# Shaping a minibinder against peroxyureidoacrylate/ureidoacrylate amidohydrolase

The starting design is a 76-residue minibinder that rests a loop and two helices on its target, peroxyureidoacrylate/ureidoacrylate amidohydrolase from Bacillales.

Starting design: GSDDGNSVYGSDEFNPDSEAAKARRAVRLIAYPRRAELKKAEPSPENDAEIEYLHAVLAALKTATVEEMRAWLERQ

Target: MKQALLVVDMQEIFFDLPENALYQRDRLTTKVNQLIAKARTVDCPVIFIQHTSYTAGEDLYVDTPEWEIYHKLDRQDKDPVFRKTKWDAFYQTELLPWLQKNQIQQLIFAGAQTEFCIDTSMRAAYSLGYQQNIVIKDGTSTLDSSVLRADQIIAHHENVWNGRFAQVLSVEDVQFQS

This is the structural model for those sequences.
């Protein structure tokens, strides 16, 4: 099965202001870089999704420092980058055409935020026919909400996803294929 | 606060023309460029304090009322 790694919205804004800091952000960064390294050993594409606003004064306004993909990720110039303006990484982006052109059949998801862009994009992928996806255990993150702690949000979503919308696997257990 | 969601961005997408959304954009239009300019300038205790102050202004936007944001804007 031809695979692609989707690194969703790992951008400087989550590392700039303390109140925007993802739950266990350093561990998340390490896990994402481990995934990237595994994908590269078999030439699996590493795709970055970059949430972007084109309206000045909005968060993640294009070309601002906070909008940049996080500098500690092992991104290469050859890695595709798709800019999105909504929660859904497929909505009005070139992601789906690119996946079809490259005959991708399985998506591996990591990044942020668990209950927003990750959940929306993974469910959109499922509806588009990508129904053998993988989401990495503790490979997504978010913030505390007024209702649930971040660890509860992550665990809840992993429980809902697993066996229904994706397979939840650890970085150690995921197997990349050329 | 008026927004008890936990998204870092996109919370104004549903109602981008609300007075709160407009005020937050107006604050960011001042605070982000000013902070970026100070980060490029020669370090000093004064510049570091202003960067930290603008940081706090940006952080407060999640829970700030429209009245608070407008009062800040009038002082600029």
């Amino acid at each position: 099965m031809k695979q692609a790694l989707l690194v969703v919205d790992m951008q400087e804004i989550f590392f700039d202001l303390p109140e925007n800091a993802l739950y266990q952000r350093d561990r998340l960064t390490t896990k994402v870089n481990q995934l990237i390294a595994k994908a590269r050993t078999v030439d699996c594409p590493v795709i970055f999704i970059q949430h972007t606003s084109y309206t000045a004064g909005e968060d993640l306004y294009v070309d601002t420092p906070e909008w940049e993909i996080y500098h500690k990720l092992d991104r290469q110039d050859k890695d595709p980058v798709f800019r999105k303006t909504k929660w859904d990484a497929f909505y009005q982006t070139e992601l789906l055409p690119w996946l079809q052109k490259n005959q991708i059949q399985q998506l591996i998801f990591a990044g942020a935020q668990t209950e927003f862009c990750i959940d929306t994009s993974m469910r959109a992928a499922y509806s588009l026919g990508y129904q053998q996806n993988i989401v990495i255990k503790d490979g997504t993150s978010t913030l505390d909400s007024s209702v649930l702690r971040a660890d509860q949000i992550i665990a809840h979503h992993e429980n809902v996803w697993n066996g229904r919308f994706a397979q939840v696997l650890s970085v150690e257990d995921v197997q990349f294929q050329s | 606060g008026s927004d008890d969601g936990n998204s870092v961005y996109g919370s104004d997408e549903f109602n981008p023309d609300s007075e709160a959304a407009k005020a937050r954009r107006a604050v960011r239009l001042i605070a982000y460029p000013r902070r970026a300019e100070l980060k490029k300038a020669e370090p000093s205790p004064e510049n570091d304090a202003e960067i930290e102050y603008l940081h706090a202004v940006l952080a407060a936007l999640k829970t700030a009322t429209v009245e608070e944001m407008r009062a800040w804007l009038e002082r600029q």

The binder's loop places V8 and Y9 among largely hydrophobic target residues. Helix 1 runs along target A56 to D59 and on to E66 and D16, while helix 2 meets target L17, E19 and N20. All structures and binding effects here are computed predictions, and none has been measured.

## Helix 2 and the loop tyrosine

Binder H55, on helix 2, rests against target L17. What does H55F do?

Prediction: The mutant is inferior by the score and cannot be placed reliably. A wholly nonpolar ring may be a poor match beside target D16 and E19.

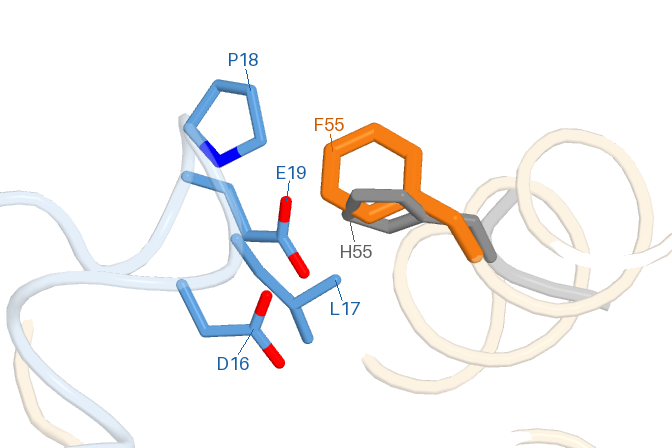
H55F near target L17, P18 and E19, with the old side chain gray, the new one orange and target residues blue. In every panel, a dashed line is a polar contact in that particular model; only those that persist from model to model count as bonds in the text.

In the binder's loop, Y9 hydrogen-bonds to target D9 and touches target F14, H51, L60, W87 and C117. How does Y9A fare?

Prediction: The predicted effect is negative, and the pose becomes uncertain. Alanine probably leaves the pocket empty, and it has no hydroxyl to offer target D9.

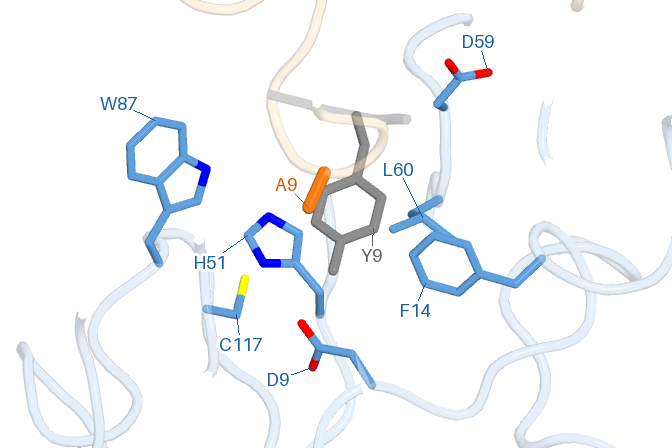
Y9A among target D9, F14, H51, L60 and W87.

Back at the contact with target L17, what follows from binder H55T?

Prediction: The score is essentially level, so the starting design stays. Threonine still meets target L17, and binder L58 now does too. A smaller side chain appears sufficient here.

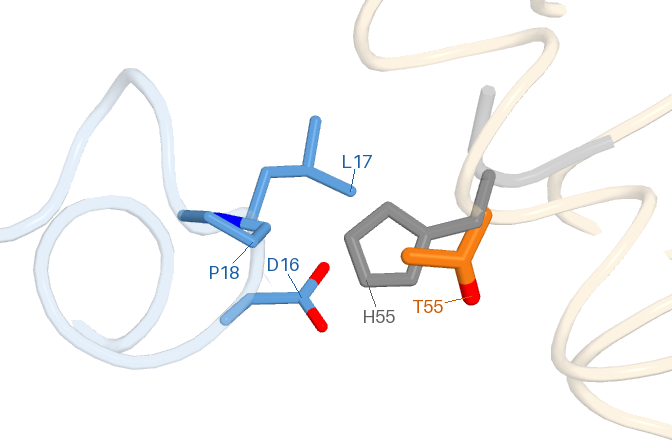
H55T beside target D16, L17 and P18.

## Around target D16 and L17

Binder R35, on helix 1, forms salt bridges with target D16 and E66. What happens with R35Y?

Prediction: This mutant is superior by the score and becomes the best design so far. Tyrosine hydrogen-bonds to target D16 and lies against both D16 and L17, so a ring with a polar tip plausibly suits this acidic and hydrophobic pair. The loop also adjusts: binder Y9 gains hydrogen bonds to the backbone of target A112 and Q113, while loop contacts with target F14 (from Y9), E115 (from N6) and L143 (from V8) lapse.

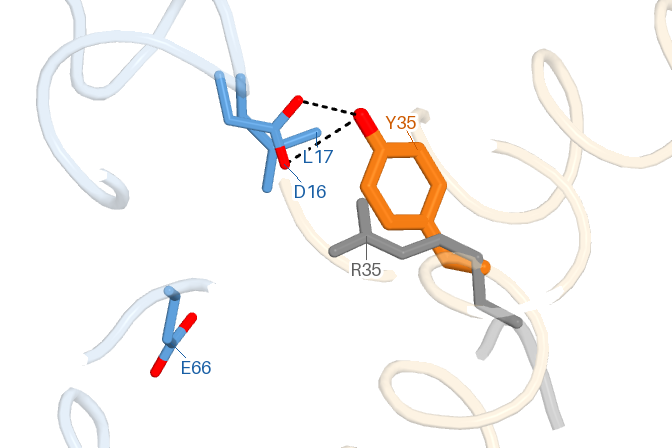
R35Y with target D16, L17 and E66.

With Y35 carried forward, binder L58 on helix 2 leans on target L17. What is the effect of L58G?

Prediction: The predicted effect is strongly negative, with no dependable pose. Glycine removes the side-chain contact and may also loosen the helix.

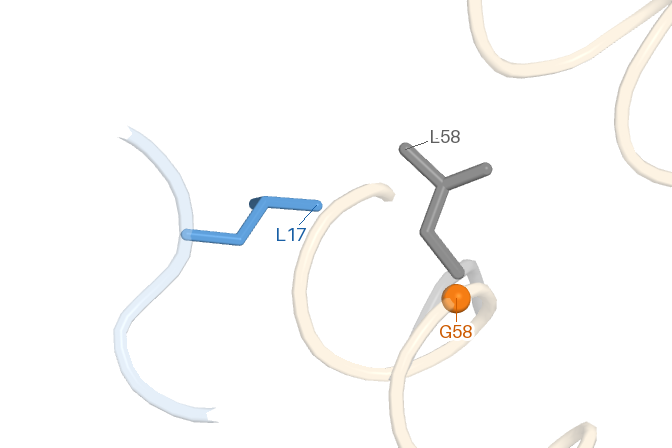
L58G near target L17, with the mutant laid onto the earlier design's pose.

## Helix 1 along target A56 to E66

Binder Y32 lies against target P65 and E66 and hydrogen-bonds to the latter's backbone. How does Y32T compare?

Prediction: It is far inferior by the score, and its placement is unresolved. Threonine is probably too short to reproduce the ring's packing or reach the same backbone.

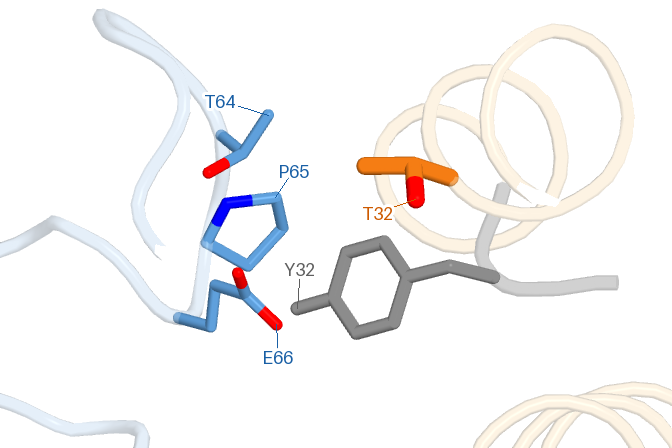
Y32T facing target T64, P65 and E66.

What if the same tyrosine, at target P65 and E66, undergoes Y32N?

Prediction: The predicted effect is negative. The binder shifts, with N32 hydrogen-bonding to the backbone of target A56 and E58 and touching target Y61 and T64. Meanwhile binder Y9 loses its bonds to target A112 and Q113. The new local contacts seem to come at the loop's expense.

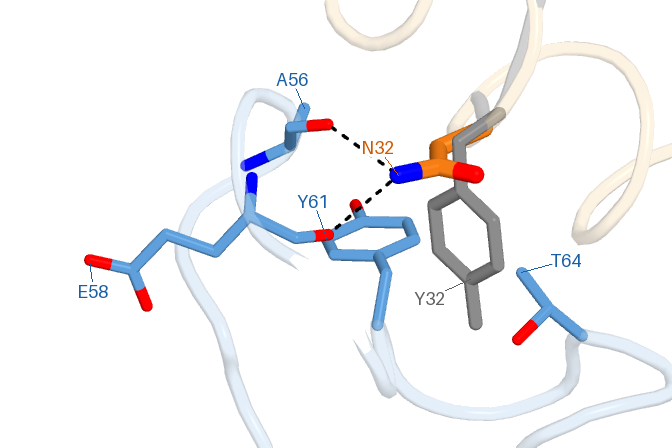
Y32N with target A56, E58, Y61 and T64, the old binder laid onto the new pose.

Earlier in helix 1, binder R25 rests on target G57 and E58. What does R25S bring?

Prediction: By the score it is far inferior, and no clear pose emerges. Serine likely lacks the reach to cover this loop, and it gives up a positive charge near acidic residues.

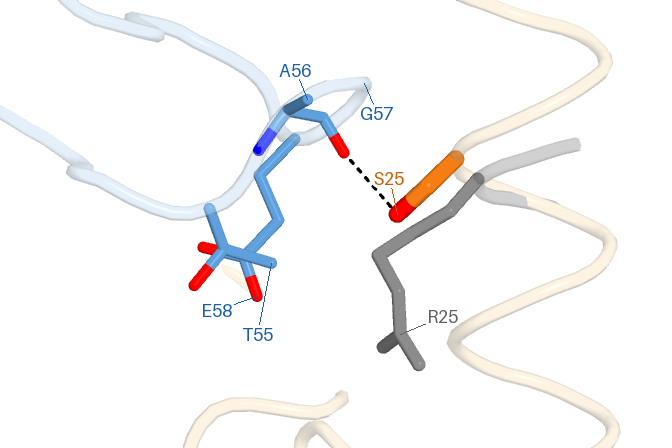
R25S beside target A56, G57 and E58.

## The loop valine and the edge of helix 1

Binder V8 nestles against target I13, F14 and N20, and its backbone hydrogen-bonds to target Q113. How does V8K fare?

Prediction: A large negative effect is predicted, and the binder has no reliable placement. Burying a charge among hydrophobic side chains is the likely cost.

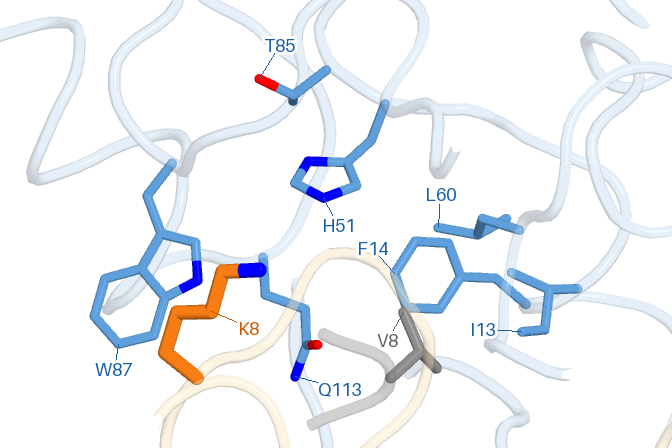
V8K near target I13, F14, L60 and Q113, with the mutant laid onto the earlier design's pose.

Binder P33, in helix 1, makes no consistent contact with the target. What comes of P33M?

Prediction: The predicted effect is positive, and P33M joins R35Y in the best design so far. Methionine only grazes target T64, but binder Y32 now meets that residue and binder A36 meets target P65. The benefit may be indirect, since removing a proline can let a helix settle more regularly.

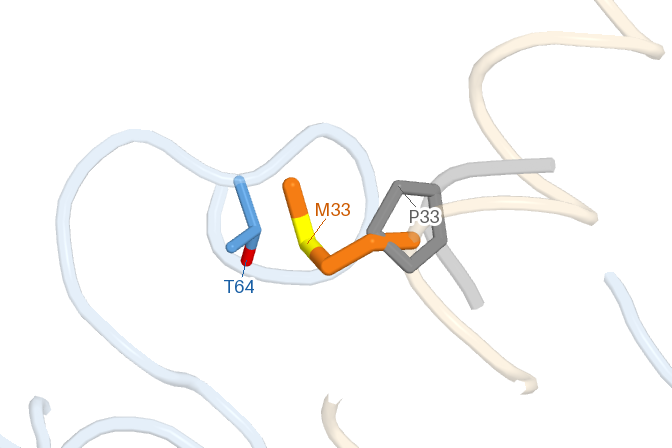
P33M next to target T64.

## The target stretch from D16 to E19

Binder Y35 hydrogen-bonds to target D16 and covers both D16 and L17. What does Y35D do?

Prediction: The mutant is far inferior by the score, with an uncertain pose. Aspartate probably repels target D16 and offers little surface to target L17.

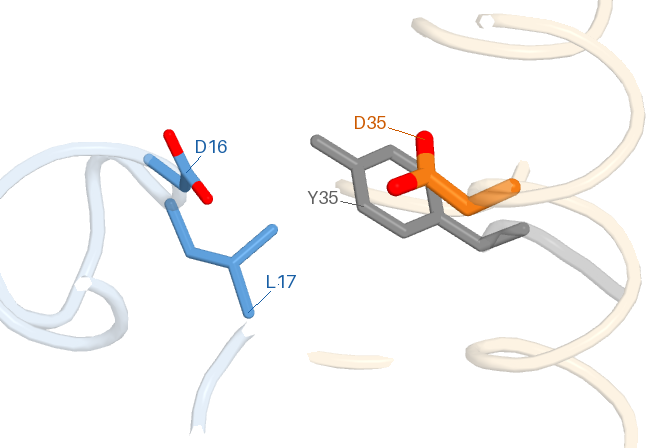
Y35D opposite target D16 and L17.

In the best design so far, binder H55 touches target L17 and P18 and hydrogen-bonds to target E19. How does H55T fare in this setting?

Prediction: It is superior by the score and is carried forward. Threonine keeps only the contact with target L17, and binder Y32 leaves target T64, so the contacts do not explain the gain. The same mutation was neutral before R35Y and P33M, which suggests that its value depends on the surrounding sequence.

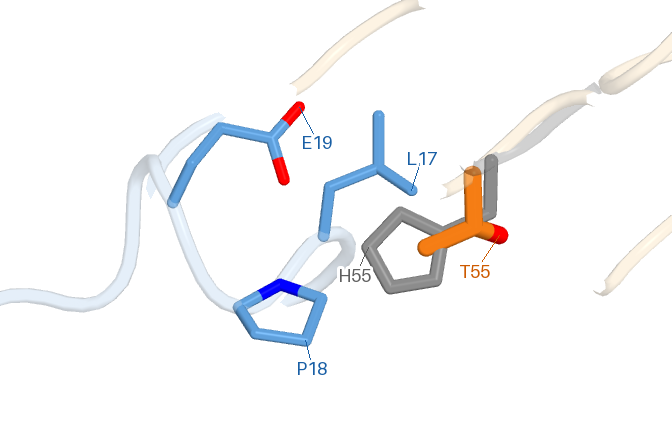
H55T alongside target L17, P18 and E19.

## Near target P65 and F14

Binder Y32 now touches target E66 and hydrogen-bonds to its backbone. What follows from Y32V?

Prediction: The predicted effect is strongly negative. Valine scarcely reaches target E66, and distant binder D4 loses its hold on target S146. Together with the threonine and asparagine mutants, this suggests that short side chains, polar or not, cannot stand in for tyrosine.

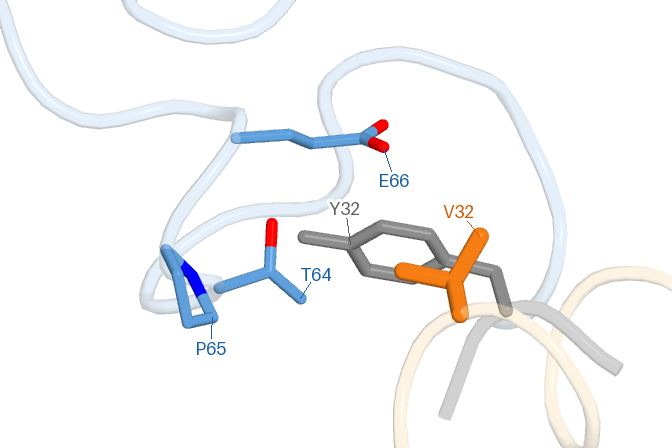
Y32V near target T64, P65 and E66.

Binder V8 still sits against target I13, F14 and N20. How does V8I compare?

Prediction: The predicted effect is neutral, and valine stays. Isoleucine preserves those contacts and the backbone bond to target Q113, and also reaches target L60. The site seems to accept a little more hydrocarbon without rewarding it.

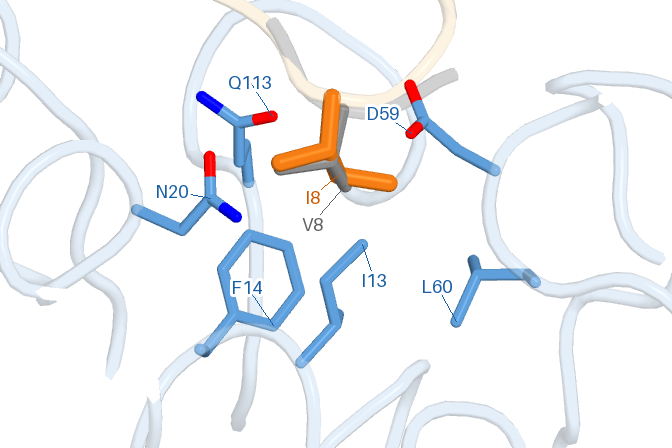
V8I among target I13, F14, N20 and L60.

On helix 1, binder A36 abuts target P65. What happens with A36Y?

Prediction: The result is far inferior by the score. Tyrosine still touches target P65 and adds a hydrogen bond to target D16, while binder R28, Y32 and K62 gain hydrogen bonds too. These contacts leave the drop unexplained, though the bulky ring may strain the fit.

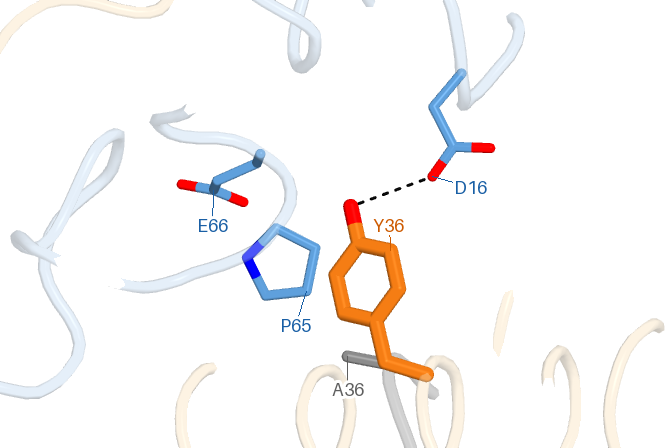
A36Y with target D16, P65 and E66.

## The helices at target L17 and G57

Binder L58 lies against target L17. What does L58H change?

Prediction: The score is about the same, so leucine is retained. Histidine maintains the contact, and binder T55 picks up target P18. Set beside the glycine mutant, this suggests that having a sizeable side chain matters more than its exact chemistry.

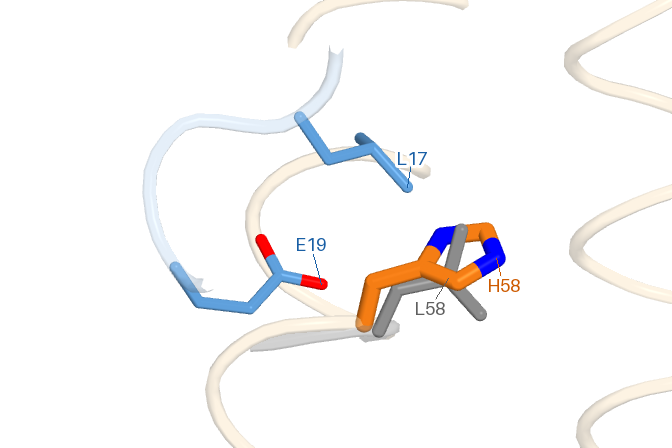
L58H beside target L17 and E19.

Binder Y35 still spans target D16 and L17, hydrogen-bonding to the aspartate. How does Y35K fare?

Prediction: The predicted effect is large and negative, and no convincing pose is found. Lysine could pair with target D16, yet arginine, aspartate and lysine all trail tyrosine. Ring packing combined with a hydrogen bond appears to count for more than charge.

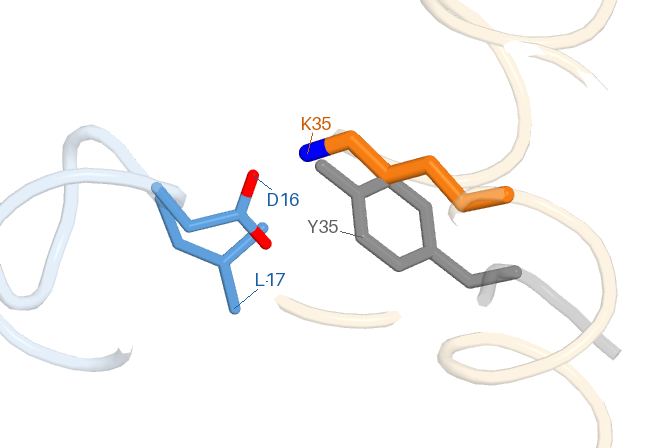
Y35K facing target D16 and L17.

Binder R25 lies across target G57 and E58. What is the effect of R25A?

Prediction: This mutant is inferior by the score. Alanine touches target G57 but no longer E58, again pointing to a need for reach or positive charge. It may suffer less than serine because it favors helices, although the two were tried in different backgrounds.

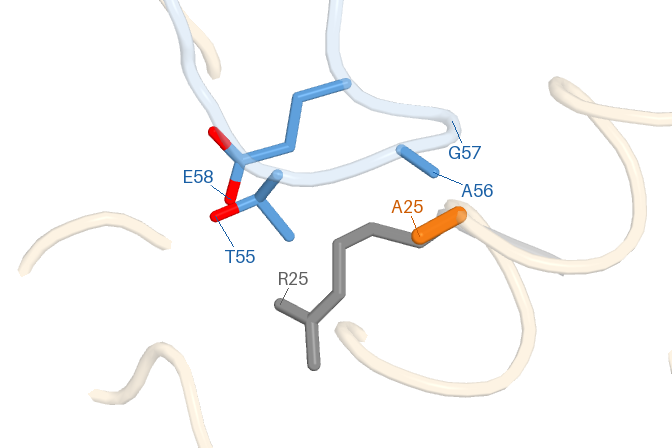
R25A near target A56, G57 and E58.

## The whole interface

The best design overall carries P33M+R35Y+H55T. It is far superior to the start by the score, and its interface is predicted with confidence.

Final design: GSDDGNSVYGSDEFNPDSEAAKARRAVRLIAYMRYAELKKAEPSPENDAEIEYLTAVLAALKTATVEEMRAWLERQ

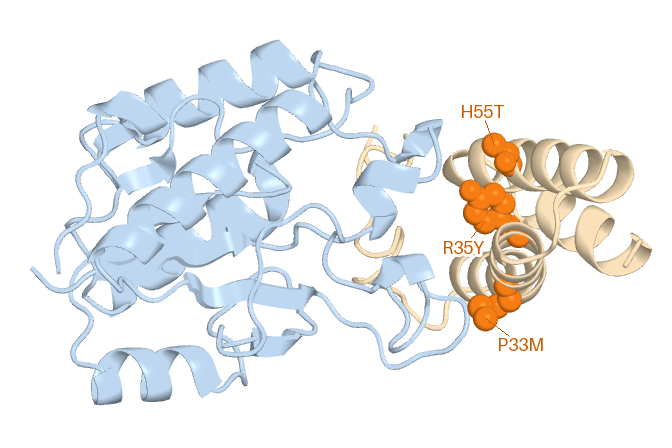
The final complex, with the target pale blue, the binder pale orange and side chains that differ from the start as orange spheres.

In the binder's loop, the predictions favor Y9 filling the pocket and bonding to target D9, with valine or isoleucine at position 8 against target I13 and F14. On helix 1, they favor the long R25 over target G57 and E58, Y32 reaching the backbone of target E66, and Y35 across target D16 and L17, supported by methionine rather than proline at 33 and a small alanine at 36. On helix 2, target L17 is best met by threonine at binder position 55, given the other retained mutations, and by leucine or histidine at 58.

The predictions argue against shortening the binder's side chains at 9, 25 or 32, placing lysine at 8 or a charge at 35, and introducing tyrosine at 36, phenylalanine at 55 or glycine at 58.